# Designing a minibinder against a CMD domain protein

The target is a CMD domain protein from Pseudomonadota.

Target sequence: MQSAESSDLIDTLLDLKPDSKTWQARQFREKVKNGTQASYEALFSPELHLPLKDRWLVALYASSLMKASELTAHYTEQALLAGIEEKLVHIVSEDHVEDIVKCELNSVLQFTKKLILDPIEGNEEALLTLKESGLSTQDVVVLGQLIGFLAYQIRLVAGLKAMRKLEDAA

Starting binder: DDDDDDDDEDDEELDKFIDKNGKDPGGISKEQLKEWFRRLLRLFKLIRKVFDDLDRKEIKKWFKRHMKFFLGAAN

In silico complex, binder last:
């Protein structure tokens, strides 16, 4: 419980101990590990124009859609700490985003679902919807960066969990 | 306006860069990284098409930044 000096989110979420092979594999690739953490911190910076609450909800939605339980729990906690109502957190977690009345947030979350679940290139209509809902080019670039990072983070966590399970079973 | 069809060249450059320089981050294969970066490249090209005010240099800056943290930062 005293890993407070470690600021790495994934080590914390997966409870990776320094004497485990899984932790040591991450440490062997220290520049990648540090870059992943730095990208996480940059994408949730309060200084970005795309609202931080929207970004927490995007992260919650992406992780829940992919059934990434540790990340879903983390992003649920972050959304609640940011002051997002519990009702809205549940609406997003349960994939009821079509019920969201706020046009901008609805469009952002629909776009998130398309990119996380569907690799197709037919996202032009979703981008037009984002533009028409009022997002600037800067906001959409940040949103794309965030969704791309989340897709990576979700897969990385899944792979590290698999490594940890193999290590534990050996 | 003068470099309309660089997309296939960009894809090949990305794949070659990952093949030569990339180490997987542990838990993700090089093939998964290539697919992921190609999807992102396509997304940002669509953003450029729809929003008109994003130029090719901004797309390249974005890819440089993200490739750094996935590939262990070139330096």
């Amino acid at each position: 419980m005293q890993s407070a000096e470690s600021s790495d989110l994934i080590d914390t979420l997966l409870d990776l101990k320094p004497d485990s092979k899984t932790w040591q594999a991450r440490q062997f690739r220290e520049k990648v590990k540090n870059g992943t953490q730095a990208s996480y911190e940059a994408l949730f910076s309060p200084e970005l124009h795309l609202p931080l609450k929207d970004r927490w909800l995007v992260a919650l939605y992406a992780s829940s859609l992919m059934k990434a339980s540790e990340l879903t729990a983390h992003y649920t906690e972050q959304a609640l700490l940011a002051g997002i109502e519990e009702k809205l957190v549940h609406i997003v977690s349960e994939d009821h985003v079509e019920d969201i009345v706020k046009c901008e947030l609805n469009s952002v979350l629909q776009f998130t679902k398309k990119l996380i679940l569907d690799p197709i290139e037919g996202n032009e209509e979703a981008l037009l919807t984002l533009k028409e809902s009022g997002l600037s080019t800067q906001d959409v670039v940040v949103l794309g960066q965030l969704i791309g990072f989340l897709a990576y983070q979700i897969r990385l966590v899944a792979g590290l969990k698999a490594m940890r399970k193999l290590e534990d079973a050996a | 306006d003068d470099d309309d069809d660089d997309d296939d060249e960009d894809d090949e450059e990305l794949d070659k860069f990952i093949d030569k320089n990339g180490k997987d981050p542990g838990g993700i294969s090089k093939e998964q990284l290539k697919e992921w970066f190609r999807r992102l490249l396509r997304l940002f090209k669509l953003i450029r098409k729809v929003f008109d005010d994003l130029d090719r240099k901004e797309i390249k800056k974005w890819f440089k930044r993200h490739m750094k943290f996935f590939l262990g930062a070139a330096n």

However plausible they seem, all structures and binding effects here are predictions, not measurements.

## The binder's loops and third helix

The starting binder is the first template. Its Pro25 rests on the target's Tyr152 and Leu156, while its Phe69 grazes Gly35, Thr36 and Ser39. Is predicted binding worse or better with Pro25 to Ile and Phe69 to Lys?

Neither; it is about the same, and the template stays. Ile25 lies against the target's Val32, and Lys69 makes only glancing contact. One nonpolar contact may simply replace another.

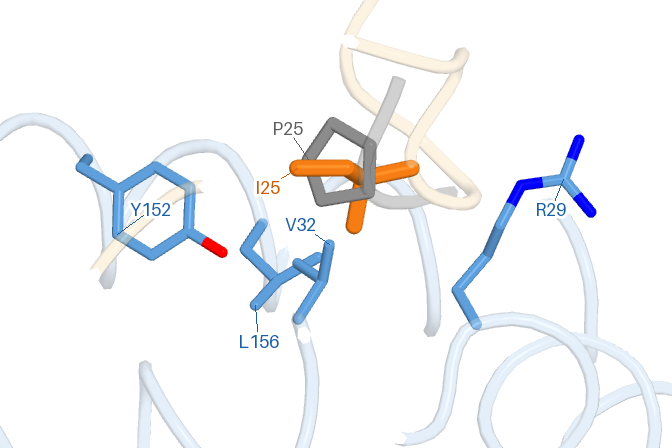
Pro25 to Ile beside the target's Arg29, Val32, Tyr152 and Leu156, with the old side chain gray, the new one orange and the target's residues blue. Dashes in these pictures mark polar contacts in a single prediction; the text follows the consensus of the predictions, so the two can differ.

The binder's Lys49 brushes the target's Glu124, and its Gly72 brushes Lys31 and Val32. Is Lys49 to Gly with Gly72 to Val a predicted gain, a loss or neutral?

A loss. The mutant cannot be placed reliably, so contacts offer no explanation. Glycine might loosen the second helix, or valine might restrict the loop at 72.

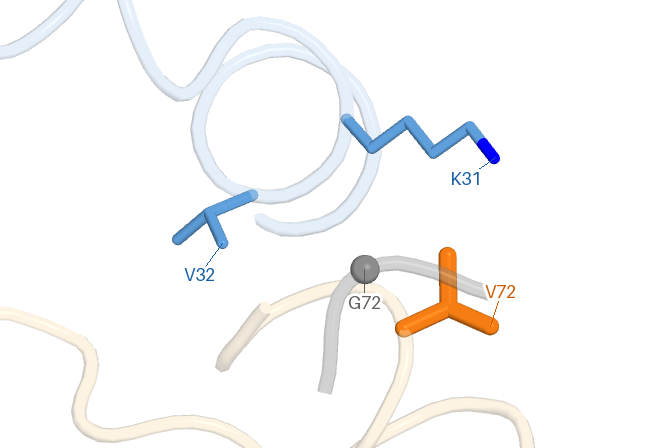
Gly72 to Val, with the target's Lys31 and Val32.

Arg65, in the binder's third helix, has no lasting contact with the target. Where does Arg65 to Glu land relative to the template?

On par in predicted binding, and it is not kept. Glu65 makes no lasting contact either, which probably explains why reversing the charge matters so little.

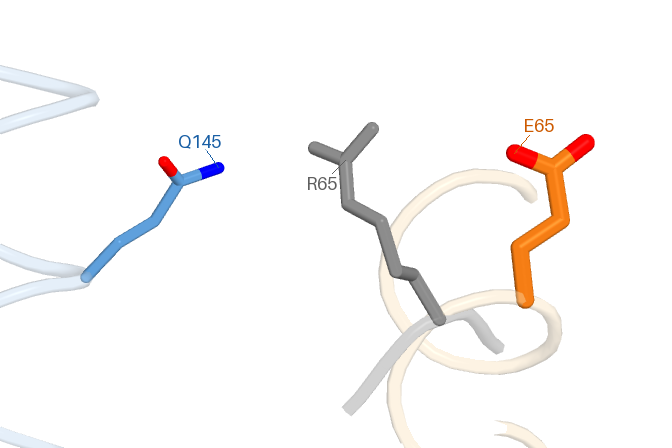
Arg65 to Glu, with the target's Gln145.

## The second helix

The binder's Trp36 lies on the target's Gly148 and Tyr152 and hydrogen-bonds to the Gly148 backbone. Would Trp36 to Ile bind less well than the template?

No, it is predicted to bind better, and it becomes the template. Ile36 sits against the target's Ala151 and Tyr152. Although the hydrogen bond is gone, a compact nonpolar side chain may let the two helices fit together more comfortably than a broad ring does.

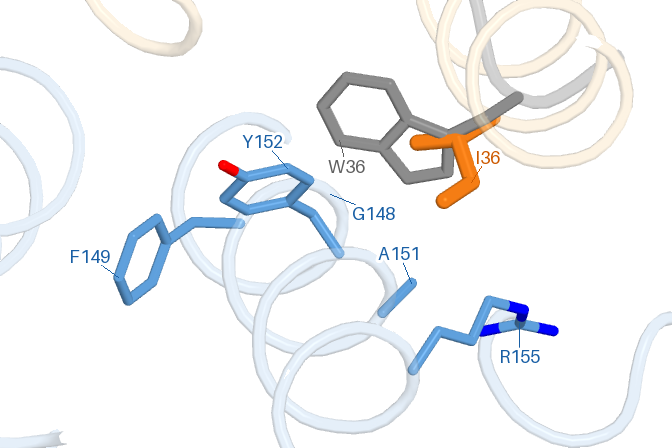
Trp36 to Ile among the target's Gly148, Phe149, Ala151, Tyr152 and Arg155.

The binder's Leu43 nestles against the target's Phe111, Leu115 and Leu127, and its Leu46 against Asn123, Glu124 and Leu127. How should Leu43 to Ser with Leu46 to Trp rank against the template?

Far below it in predicted binding. No trustworthy arrangement of the complex emerges. Small, polar serine plausibly leaves a hydrophobic patch uncovered, and tryptophan may crowd its neighbors, but the two effects cannot be separated.

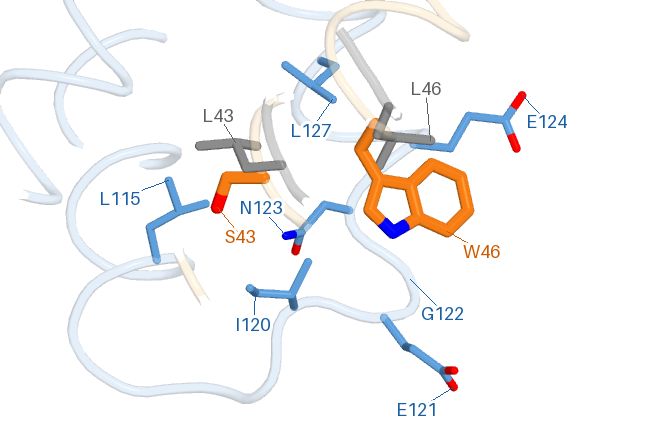
Leu43 to Ser and Leu46 to Trp, with target residues including Leu115, Asn123, Glu124 and Leu127.

## The rim and the loop after the first helix

The binder's Lys20 makes no consistent target contact, and its Leu71 only skims the target's Val32. Do Lys20 to Arg and Leu71 to Tyr make predicted binding worse or better?

Neither, so the template stays. Arg20 remains out of steady contact and Tyr71 still just skims Val32, suggesting that both positions are peripheral.

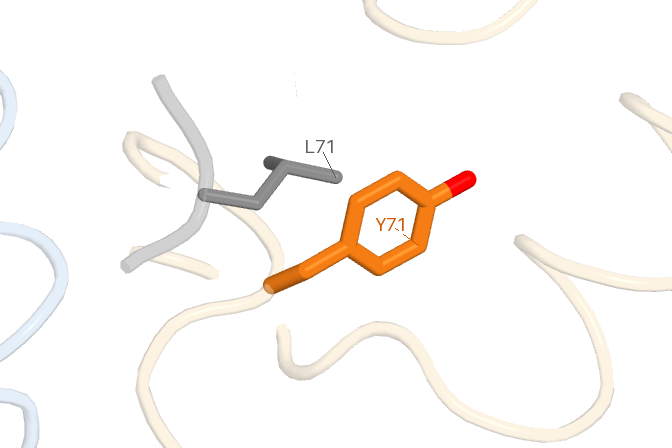
Leu71 to Tyr, with the old binder overlaid on the new pose and no target residue near enough to draw.

The binder's Ile28 fits against the target's Tyr152, Arg155 and Leu156, and its Leu54 against Thr137 and Val141. Does Ile28 to Gly with Leu54 to Glu count as a gain, a loss or neutral?

A predicted loss. Gly28 scarcely reaches the target's Leu156, and Glu54 holds no steady contact. Both changes remove nonpolar packing from loops, which new contacts elsewhere apparently cannot make up for.

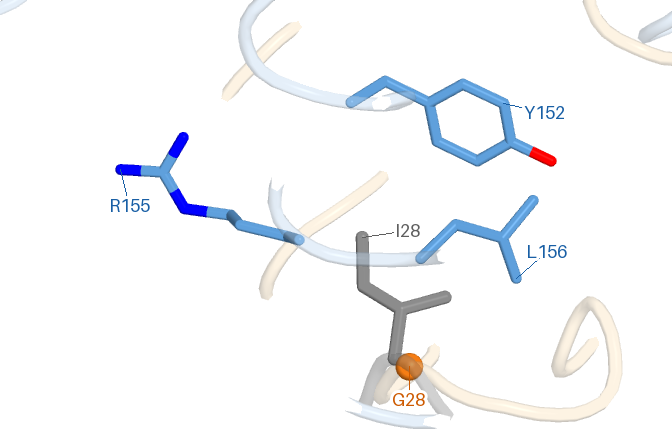
Ile28 to Gly, with the target's Tyr152, Arg155 and Leu156.

In the template, the binder's Asp24 only brushes the target's Arg29. Where does Asp24 to Gly fall by comparison?

About level in predicted binding, and it is not carried forward. Gly24 forms a backbone hydrogen bond with Arg29, while the binder's Phe69 slips off the target's Ala38 and Ser39. The negative charge seems dispensable.

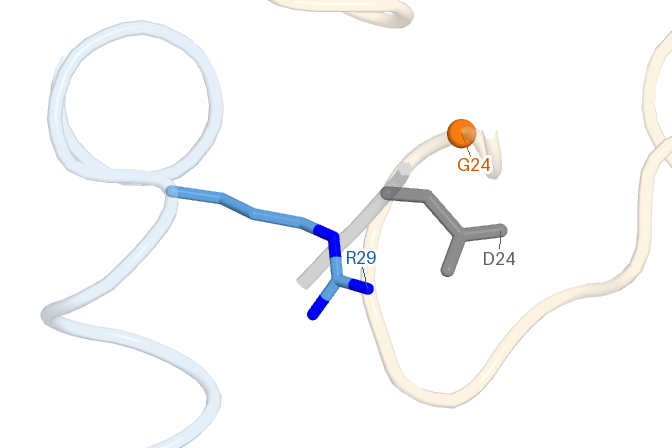
Asp24 to Gly, with the target's Arg29.

Besides that light touch from Asp24, the binder has Phe70 resting on the target's Phe149. Would Asp24 to Gln with Phe70 to Leu bind less well?

No, it is expected to bind better, and both changes enter the template. Gln24 lightly touches the target's Arg29, Val32 and Tyr152, and Leu70 settles against Tyr152. Flexible leucine may fit this aromatic surface better, or neutral glutamine may suit its partly nonpolar surroundings; either could be responsible.

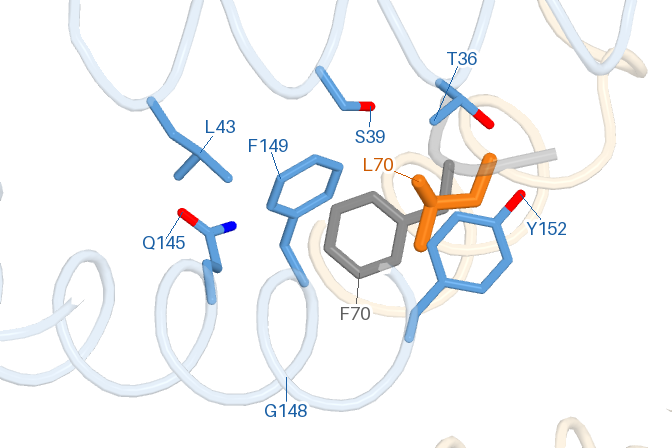
Phe70 to Leu, with target residues including Gln145, Gly148, Phe149 and Tyr152.

The binder's Gly72 makes faint contact with the target's Lys31 and Val32. How does Gly72 to Gln rank against the template?

Below it in predicted binding. Gln72 hydrogen-bonds to the target's Arg29 and leans on Arg29 and Val32, so its own contacts do not explain the decline. The earlier mutant with valine here also fell, hinting that this loop needs glycine's backbone freedom.

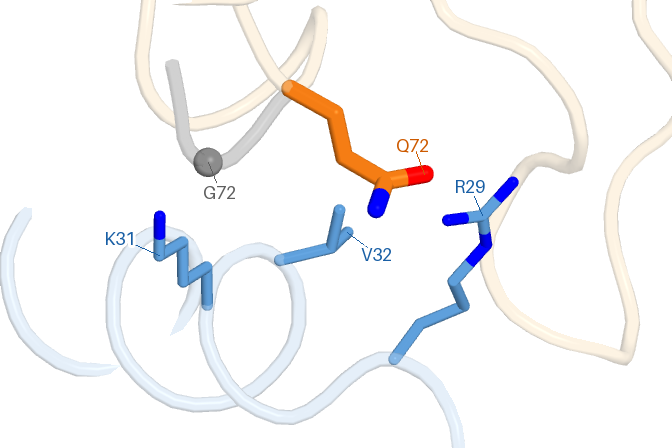
Gly72 to Gln, with the target's Arg29, Lys31 and Val32.

The binder's Ile28 lies on the target's Tyr152, Arg155 and Leu156, while its Leu46 now just grazes Asn123, Glu124 and Leu127. Is binding worse or better with Ile28 to Met and Leu46 to Tyr?

Worse, by prediction. Met28 keeps the same partners, and Tyr46 presses on the target's Asn123 and Glu124. The binder's Phe44 loses the target's Gly144, and its Asp53 stops packing on Thr137. The ring may nudge the helix, or methionine may fit less snugly than branched isoleucine.

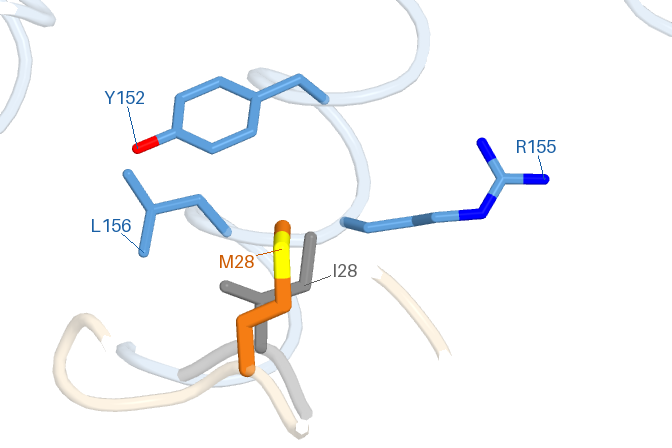
Ile28 to Met, with the target's Tyr152, Arg155 and Leu156.

## Along the second helix

The binder's Ile36 meets the target's Ala151, Tyr152 and Arg155, whereas its Ala74 has no stable contact. Is Ile36 to Trp with Ala74 to Val a gain, a loss or neutral?

A large predicted loss. Trp36 packs only against Ala151, and Val74 finds no stable partner. The binder also loses contacts with the target's Leu156 and Leu127, and a salt bridge to Glu124. Since the opposite change at 36 helped on its own, tryptophan's bulk is the likelier cause.

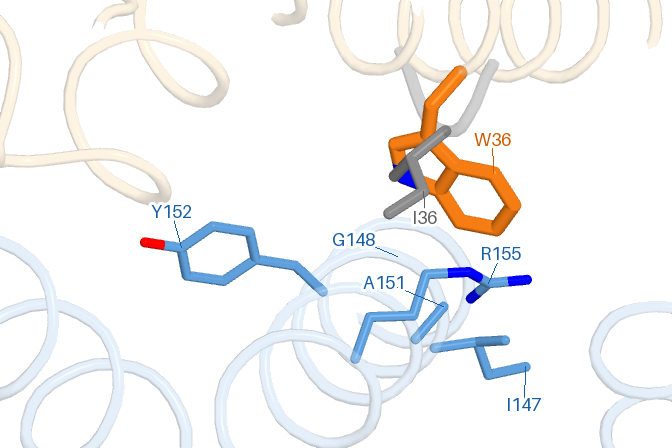
Ile36 to Trp among the target's Ile147, Gly148, Ala151, Tyr152 and Arg155.

The binder's Phe51 covers the target's Lys131, Ser136, Thr137 and Val140. Where does Phe51 to Leu land relative to the template?

Below it in predicted binding. Leu51 no longer reaches Ser136, and the binder's Val50 loses its backbone hydrogen bond to the target's Lys131. Even with a new salt bridge from the binder's Asp53 to Lys131, this site seems better served by a broad ring.

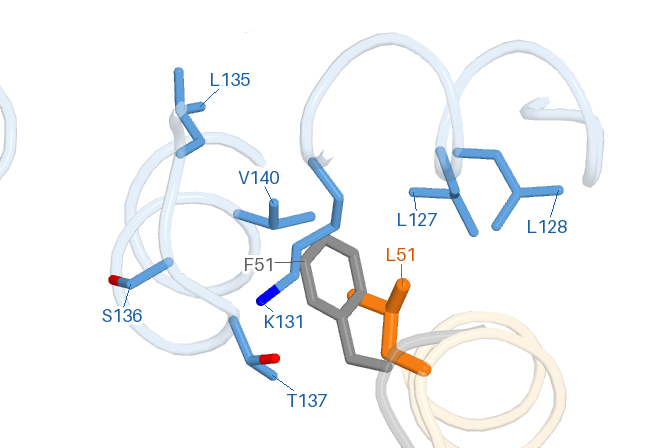
Phe51 to Leu, with target residues including Lys131, Ser136, Thr137 and Val140.

The binder's Ile47 sits on the target's Leu127, Val140 and Val141, and its Leu46 grazes Asn123, Glu124 and Leu127. Would Leu46 to Tyr with Ile47 to Tyr bind less well than the template?

Yes, much less well, as modelled. Both tyrosines pack against the leucine's and isoleucine's former partners, and Tyr47 adds a hydrogen bond to the target's Val140 backbone. However, the binder's Phe44 comes off Val141. Adjacent rings may be too bulky here, and tyrosine's hydroxyl is costly to bury.

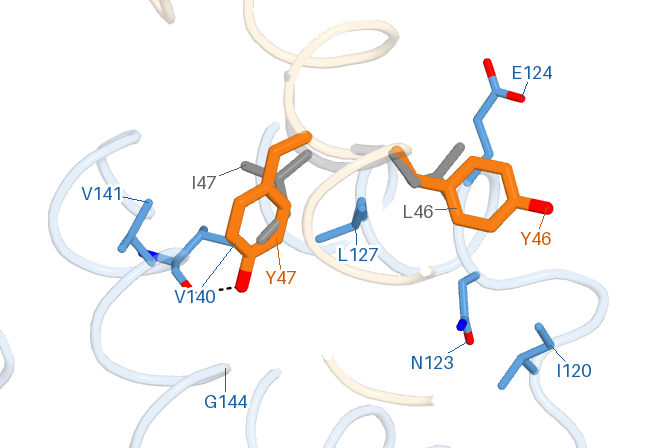
Leu46 to Tyr and Ile47 to Tyr, with target residues including Asn123, Glu124, Leu127, Val140 and Val141.

## The flanks of the second helix

The binder's Lys23, in a loop, lightly touches the target's Arg29. How should Lys23 to Trp rank against the template?

Below it in predicted binding. Trp23 only skims the target's Arg29 and Val32, while the binder's Pro25 loses its packing on Ala25 and Arg29. The large ring probably disturbs the loop without finding a pocket.

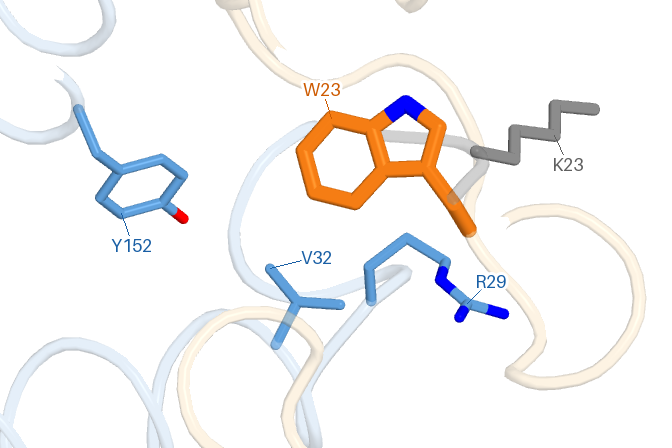
Lys23 to Trp, with the target's Arg29, Val32 and Tyr152.

The binder's Leu54 rests on the target's Thr137, and its His66 just reaches Gln145. Is binding worse or better with Leu54 to Ile and His66 to Phe?

Far better, by prediction, and the mutant becomes the template. Phe66 packs against the target's Gln145 and Phe149, while Ile54 merely brushes Thr137. The binder's Asn21 gains a backbone hydrogen bond to the target's Arg29, and its Gln24 a hydrogen bond to Tyr152. A nonpolar ring beside Phe149 is an appealing explanation, though neither change is tested alone.

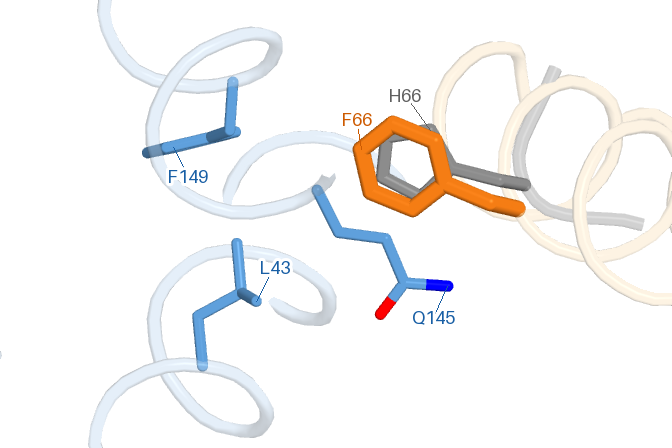
His66 to Phe, with the target's Leu43, Gln145 and Phe149.

## The whole interface

This mutant is the best design overall, with a confidently modelled interface and far better predicted binding than the start. It carries Asp24 to Gln, Trp36 to Ile, Leu54 to Ile, His66 to Phe and Phe70 to Leu.

Final binder: DDDDDDDDEDDEELDKFIDKNGKQPGGISKEQLKEIFRRLLRLFKLIRKVFDDIDRKEIKKWFKRFMKFLLGAAN

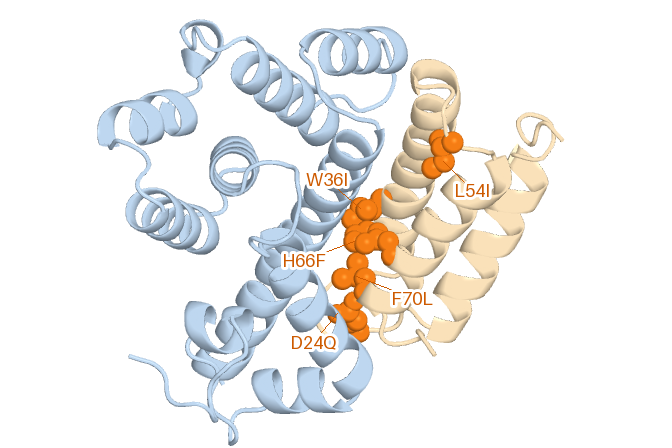
The final complex, with the target pale blue, the binder pale orange and side chains that differ from the start as orange spheres.

The predictions favor a largely nonpolar second helix: compact isoleucine at binder position 36 against the target's Gly148, Ala151 and Tyr152, aliphatic side chains at 43 and 47 around Leu127, and phenylalanine at 51 over Lys131 and Val140. On either side, the best design sets its Ile28 against the target's Tyr152 and Leu156, its Phe66 and Leu70 against Phe149, and its Gln24 against Tyr152, though support for these comes from paired changes.

The predictions disfavor tryptophan at binder positions 23 and 36, a smaller side chain at 51, and replacing Gly72. Less certainly, they argue against aromatic rings at 46 and 47 and against stripping nonpolar bulk from 28 or 43. Positions 20, 65 and 71 appear tolerant. Overall, side chains that fit seem to count for more than added hydrogen bonds or salt bridges.